User: The target is a DUF370 domain-containing protein from Bacillota.

Target sequence: MFIHLSNNESVSEKNIVGIFNLETASMQSDTREFLKQKQKELRTVSLGDDIPEAFVLCDDEYAETVYFTCISAKALAKRGQKAL

Starting binder: HRRRRMLRRMILLIAIIILAAFRGMSPDEYRAFLRRFVRRFLRRALDDDDDDETEKRRKRRIADELYDAFVNDLDVPPPQAELIREVLEEVVA

Predicted complex (target, then binder):
Amino acid sequence: MFIHLSNNESVSEKNIVGIFNLETASMQSDTREFLKQKQKELRTVSLGDDIPEAFVLCDDEYAETVYFTCISAKALAKRGQKAL
Amino acid sequence: HRRRRMLRRMILLIAIIILAAFRGMSPDEYRAFLRRFVRRFLRRALDDDDDDETEKRRKRRIADELYDAFVNDLDVPPPQAELIREVLEEVVA
């Protein structure tokens, strides 16, 4: 089952490690360092053209990727529940 | 101290988000994106009640801190840093 993170991007629900509210999760220094490291690895994707509400950490067999999305963490969590 | 630390945290994240959007864009597309995004961010970060002089100072300060994050925290290469500098100067003018 795939979850839409934007109009043009979907991820397999099986690959989702976590869905995080951007503002609250980023208040932790470990989270900021994690996101900085992922950007340096070029494993970050910005979806949409507005300031994001959430980020989604995905991990498949080959790579971790962080998606910044304008869809809230609450809305994304509902999509995952509905897909089940 | 706390307010300044929180603002710095948001600026780093905004810089990360800007770099994350760089994928698959031509330089011209990225300039247009950066203009729109930074203008939107500044609009949300600034208080409409500020007088024109206070607003100008805050825009400049935020732009300087944003540029600092690109160069010192995110190690952006000089060619990309120059592009970002040019757009930031344009937006805060």

All structures and binding effects here are computed predictions, not measurements.

The first round replaces binder I with L at position 17 and F with A at 41. I17 touches target P52 and F68, and F41 touches target I51. Is binding better or worse?

Reply: Far worse, as predicted, with no reliable bound arrangement. Alanine may leave I51 uncovered, but either replacement could be responsible. The starting binder remains the parent sequence.

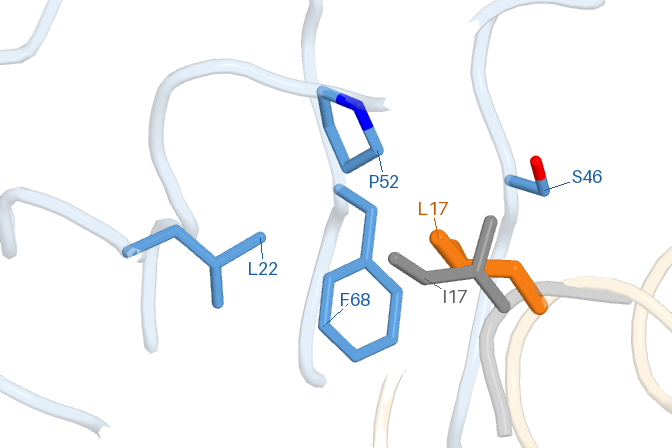
I to L at 17 near target P52 and F68, with old side chains gray, new ones orange and target residues blue. Each close-up shows one of several predicted models, with close polar atoms joined by dashes; a bond that most other predictions lack is treated as absent in the text.

User: Where does I to V at position 14 with I to N at 17 stand? Both are in the first helix, I14 grazing target I51 and I17 meeting P52 and F68.

Reply: Far ahead in predicted binding, so it becomes the parent sequence. V14 has no lasting contact, while N17 keeps P52 and F68 and hydrogen-bonds to target S46. Its amide probably suits this partly polar spot, though neither replacement is isolated.

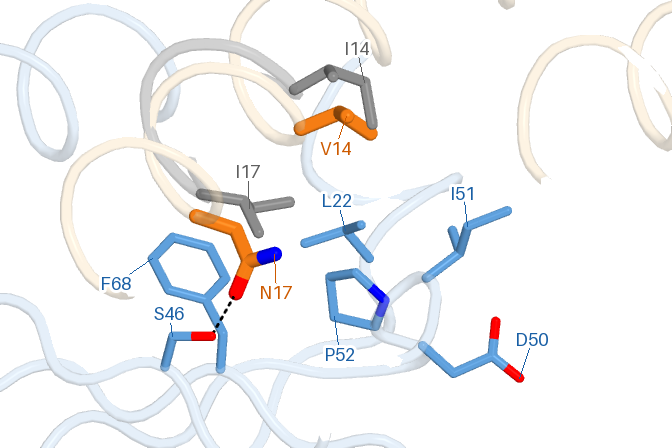
Replacements at 14 and 17 near target S46, I51, P52 and F68.

User: How do L to V at position 13 and R to Y at 23 affect the bound state? L13 contacts target L22, S26 and L35; R23 touches L42 and hydrogen-bonds to T44.

Reply: It is predicted to be greatly destabilised, with no dependable docking. Valine may be too short, or tyrosine unable to reproduce arginine's bonds.

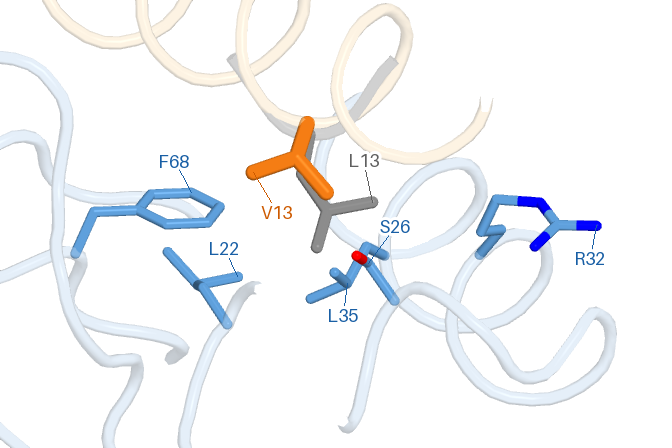
L to V at 13 near target L22, S26 and L35.

User: In the second helix, F37 rests on target D50, I51 and P52, and F41 on I51. Does F to L at position 37 with F to I at 41 retain binding?

Reply: It falls far short in the prediction. I41 still meets I51, but L37 misses P52, and binder R40 loses its backbone bond to target D49. Aromatic rings may cover this loop better.

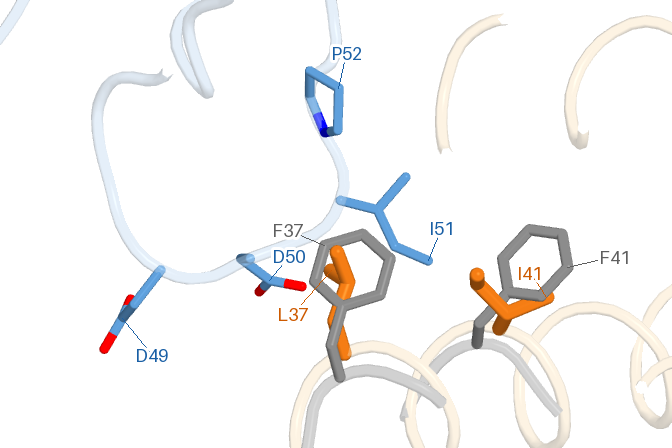
Replacements at 37 and 41 beside target D49 through P52.

User: In the third helix, D73 forms a salt bridge with target K36, which L74 brushes. How do D to K at position 73 and L to V at 74 affect the favourability of binding?

Reply: It is expected to drop sharply, and no convincing complex emerges. Lysine facing lysine plausibly turns attraction into repulsion, though valine may contribute.

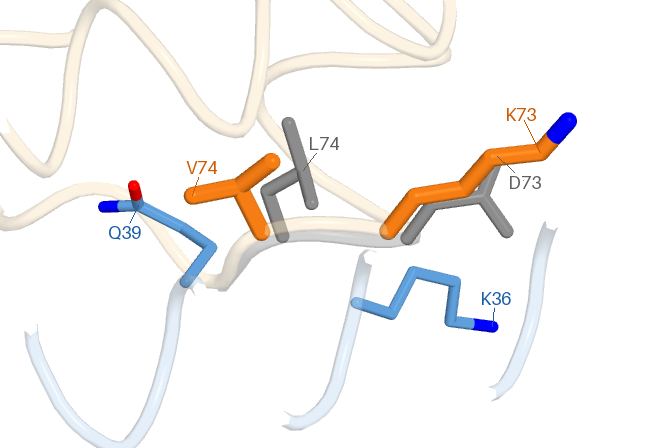
Replacements at 73 and 74, overlaid on the earlier pose, near target K36 and Q39.

User: What does F to Y at position 37, against target D50, I51 and P52, do to the complex?

Reply: It weakens the modelled complex greatly. Y37 keeps D50 and I51 but loses P52. The added hydroxyl may fit poorly, so a ring alone seems insufficient.

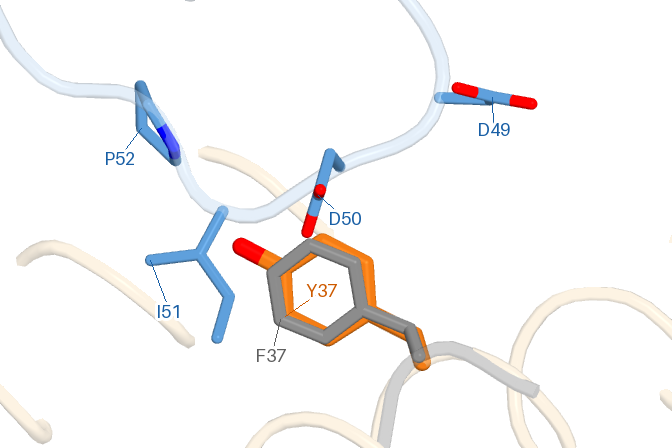
F to Y at 37 beside target D50, I51 and P52.

User: N17 bonds to target S46, and A20 lies against T44, V45 and S46. Is binding better or worse with N to I at position 17 and A to S at 20?

Reply: Far worse, by prediction, although S20 hydrogen-bonds to T44 and both backbones bond to S46. Losing the amide would fit the second round, but serine could also be costly in a snug site.

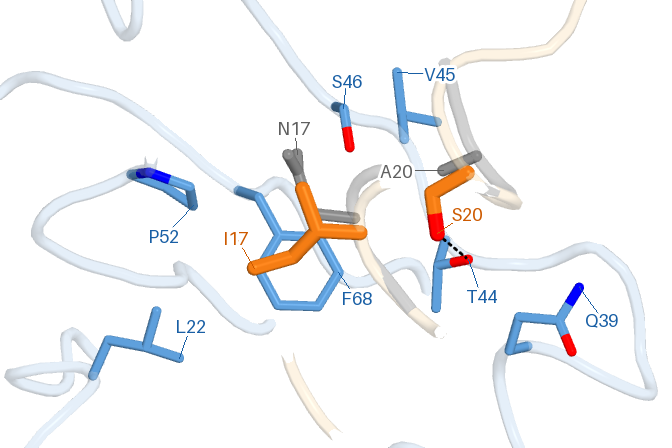
Replacements at 17 and 20 near target T44, V45, S46 and F68.

User: Where does L to F at position 12 stand? L12 lies along target R32 and K36.

Reply: Far behind the parent sequence in predicted binding. F12 touches both, but binder I16 loses contact with K36 and D73 loses its salt bridge there. The ring may displace that lysine.

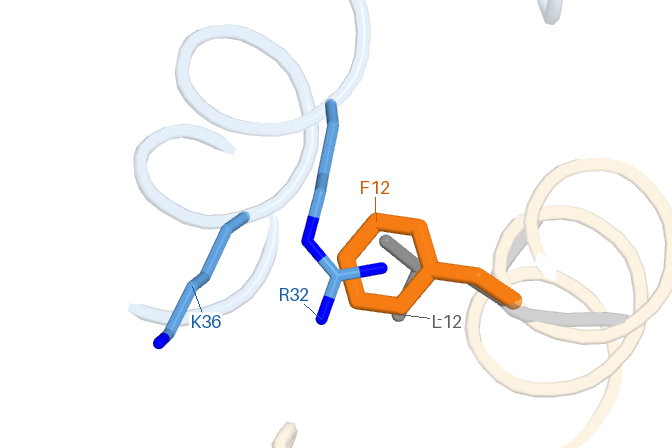
L to F at 12 beside target R32 and K36.

User: R9 touches target S26 and M27, near the similarly charged R32, and F33 touches D49. How do R to Y at position 9 and F to L at 33 affect the bound state?

Reply: The model finds it destabilised. Y9 meets S26 and R32 but leaves M27, and L33 loses D49. These losses may outweigh any relief from repulsion.

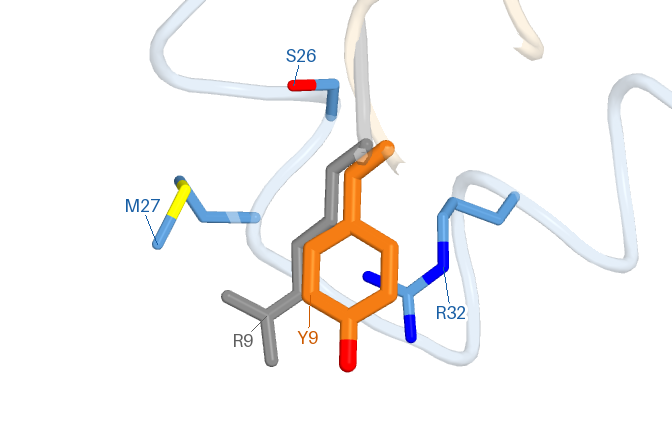
R to Y at 9 near target S26, M27 and R32.

User: Does N to E at position 17 with L to F at 74 match the parent sequence? N17 meets target S46, P52 and F68; L74 grazes K36.

Reply: Predicted binding falls far short, without a trustworthy pose. Burying a charge near P52 and F68 could be costly, though F74 clouds the cause.

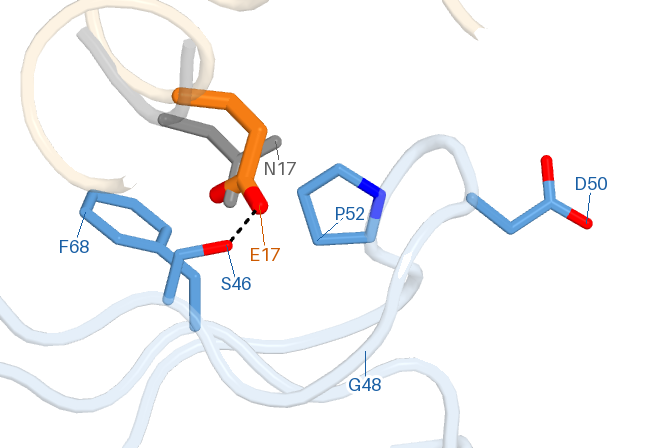
N to E at 17 near target S46, P52 and F68.

User: How does R to V at position 23 affect binding? R23 touches target L42 and bonds to T44's side chain and backbone.

Reply: Its computed favourability drops steeply. V23 makes no lasting contact, suggesting that arginine's reach and hydrogen bonds both matter.

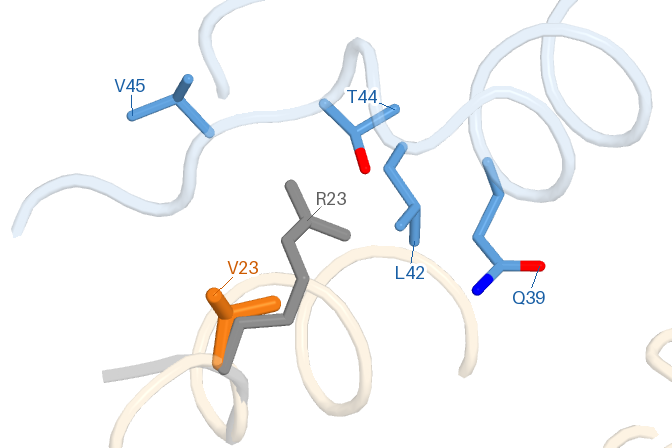
R to V at 23 near target L42 and T44.

User: What do R to E at position 9 and L to Y at 12 do? R9 meets target S26 and M27 near R32; L12 meets R32 and K36.

Reply: They greatly weaken the predicted complex. E9 only skims S26, forming no salt bridge. Y12 keeps its partners, but binder D73 again loses its bridge to K36, so the ring is suspect.

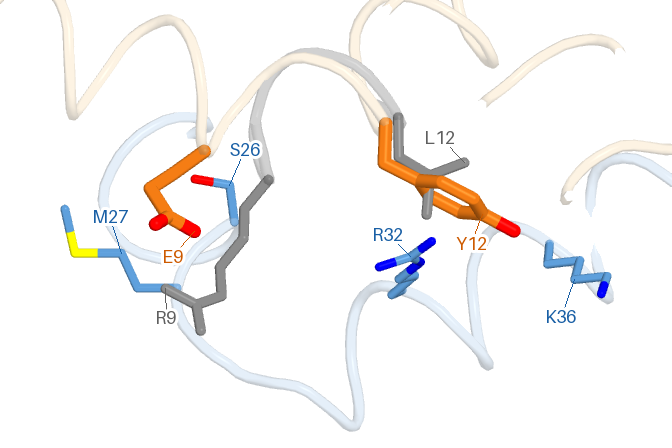
Replacements at 9 and 12 near target S26, M27, R32 and K36.

User: Is binding better or worse with M to F at position 10? M10 rests on target E23.

Reply: Better, in the prediction, making this the parent sequence. F10 keeps E23 and adds L22, probably covering more hydrophobic surface.

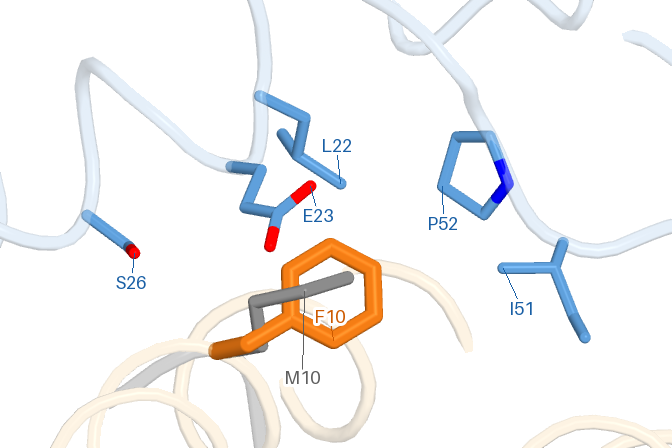
M to F at 10 near target L22 and E23.

User: Where does L to F at position 12 with F to M at 37 stand? L12 contacts target R32 and K36; F37 contacts D50 and I51.

Reply: Far behind in modelled binding. F12 adds M27 and L35, and M37 keeps its partners. The contacts do not explain the decline.

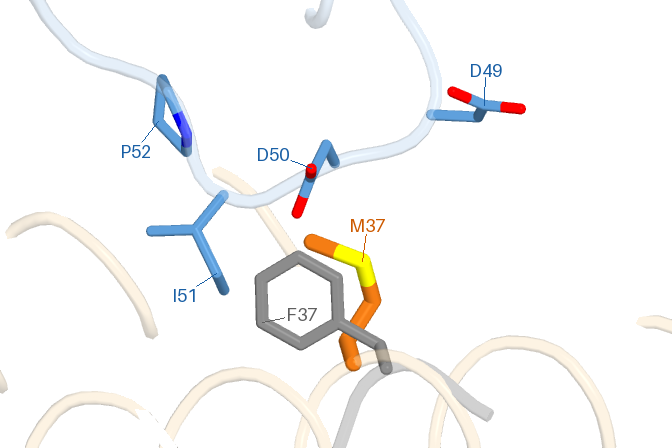
F to M at 37 beside target D50 and I51.

User: With F10 present, how does L to F at position 12 alone, against target R32 and K36, affect the bound state?

Reply: It is again strongly destabilised in the prediction. F12 keeps both partners, but binder I16 and D73 lose their links to K36, supporting the crowding explanation.

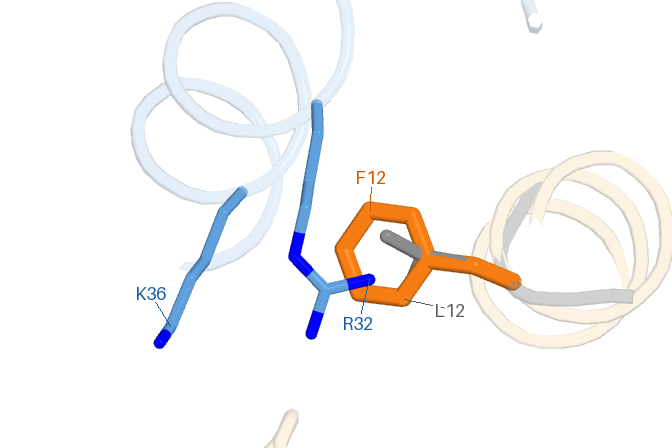
L to F at 12 near target R32 and K36.

User: Does R to Y at position 40 retain binding? R40 forms a salt bridge with target D50 and bonds to D49's backbone.

Reply: It is predicted to fall far short, with no credible placement. This acidic loop probably needs the positive charge that tyrosine lacks.

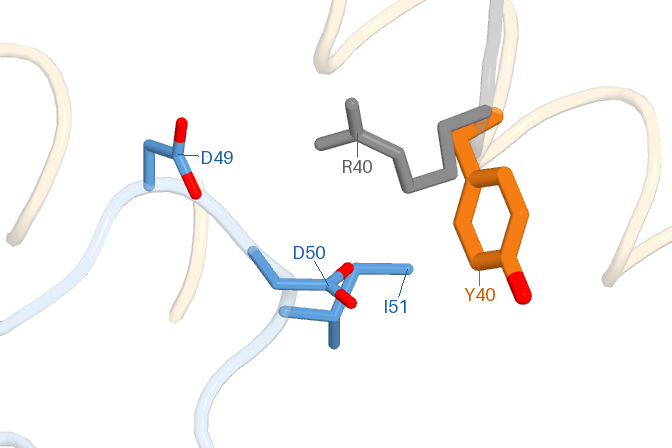
R to Y at 40, overlaid on the earlier pose, near target D49 and D50.

User: How do R to D at position 9 and D to L at 48 affect binding? R9 touches target S26, M27 and R32; D48 has no regular partner.

Reply: Its predicted favourability rises, and both replacements are kept. D9 forms a salt bridge with R32 and bonds to M27's backbone, while L48 touches target E23. Turning repulsion into attraction probably helps, but L48 may share the credit, and the earlier glutamate formed no such bridge.

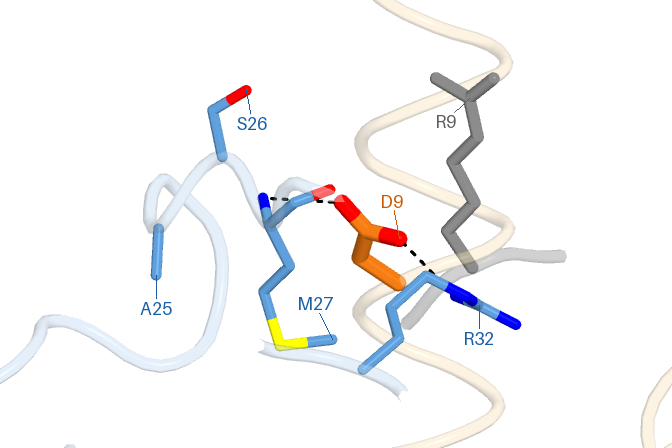
R to D at 9 near target M27 and R32.

User: Which design is best overall, and what does this target want?

Reply: This last one, predicted to bind far better than the start, carries D9, F10, V14, N17 and L48.

Final binder: HRRRRMLRDFILLVAINILAAFRGMSPDEYRAFLRRFVRRFLRRALDLDDDDETEKRRKRRIADELYDAFVNDLDVPPPQAELIREVLEEVVA

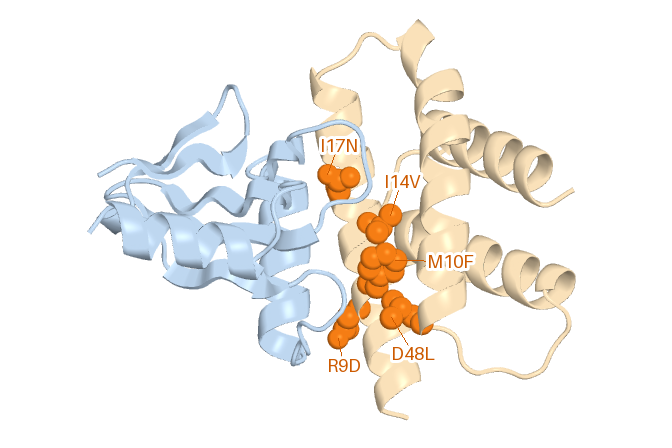
The final complex, with target pale blue, binder pale orange and changed side chains as orange spheres.

The predictions favor a first helix with hydrophobic F10, L13 and I16 covering target L22, L35 and F68, and small A20 against the T44 to S46 strand. Its polar residues need matching partners: neutral N17 for target S46, long R23 for T44 and, tentatively, short acidic D9 for R32.

Elsewhere, they favor binder F37 and probably F41 over target I51, positive R40 facing D50, and negative D73 facing K36. They disfavor aromatic rings at binder position 12, tyrosine at 37 or 40 and valine at 23. Evidence against a charge at 17 or lysine at 73 is less certain, since it comes only from paired replacements.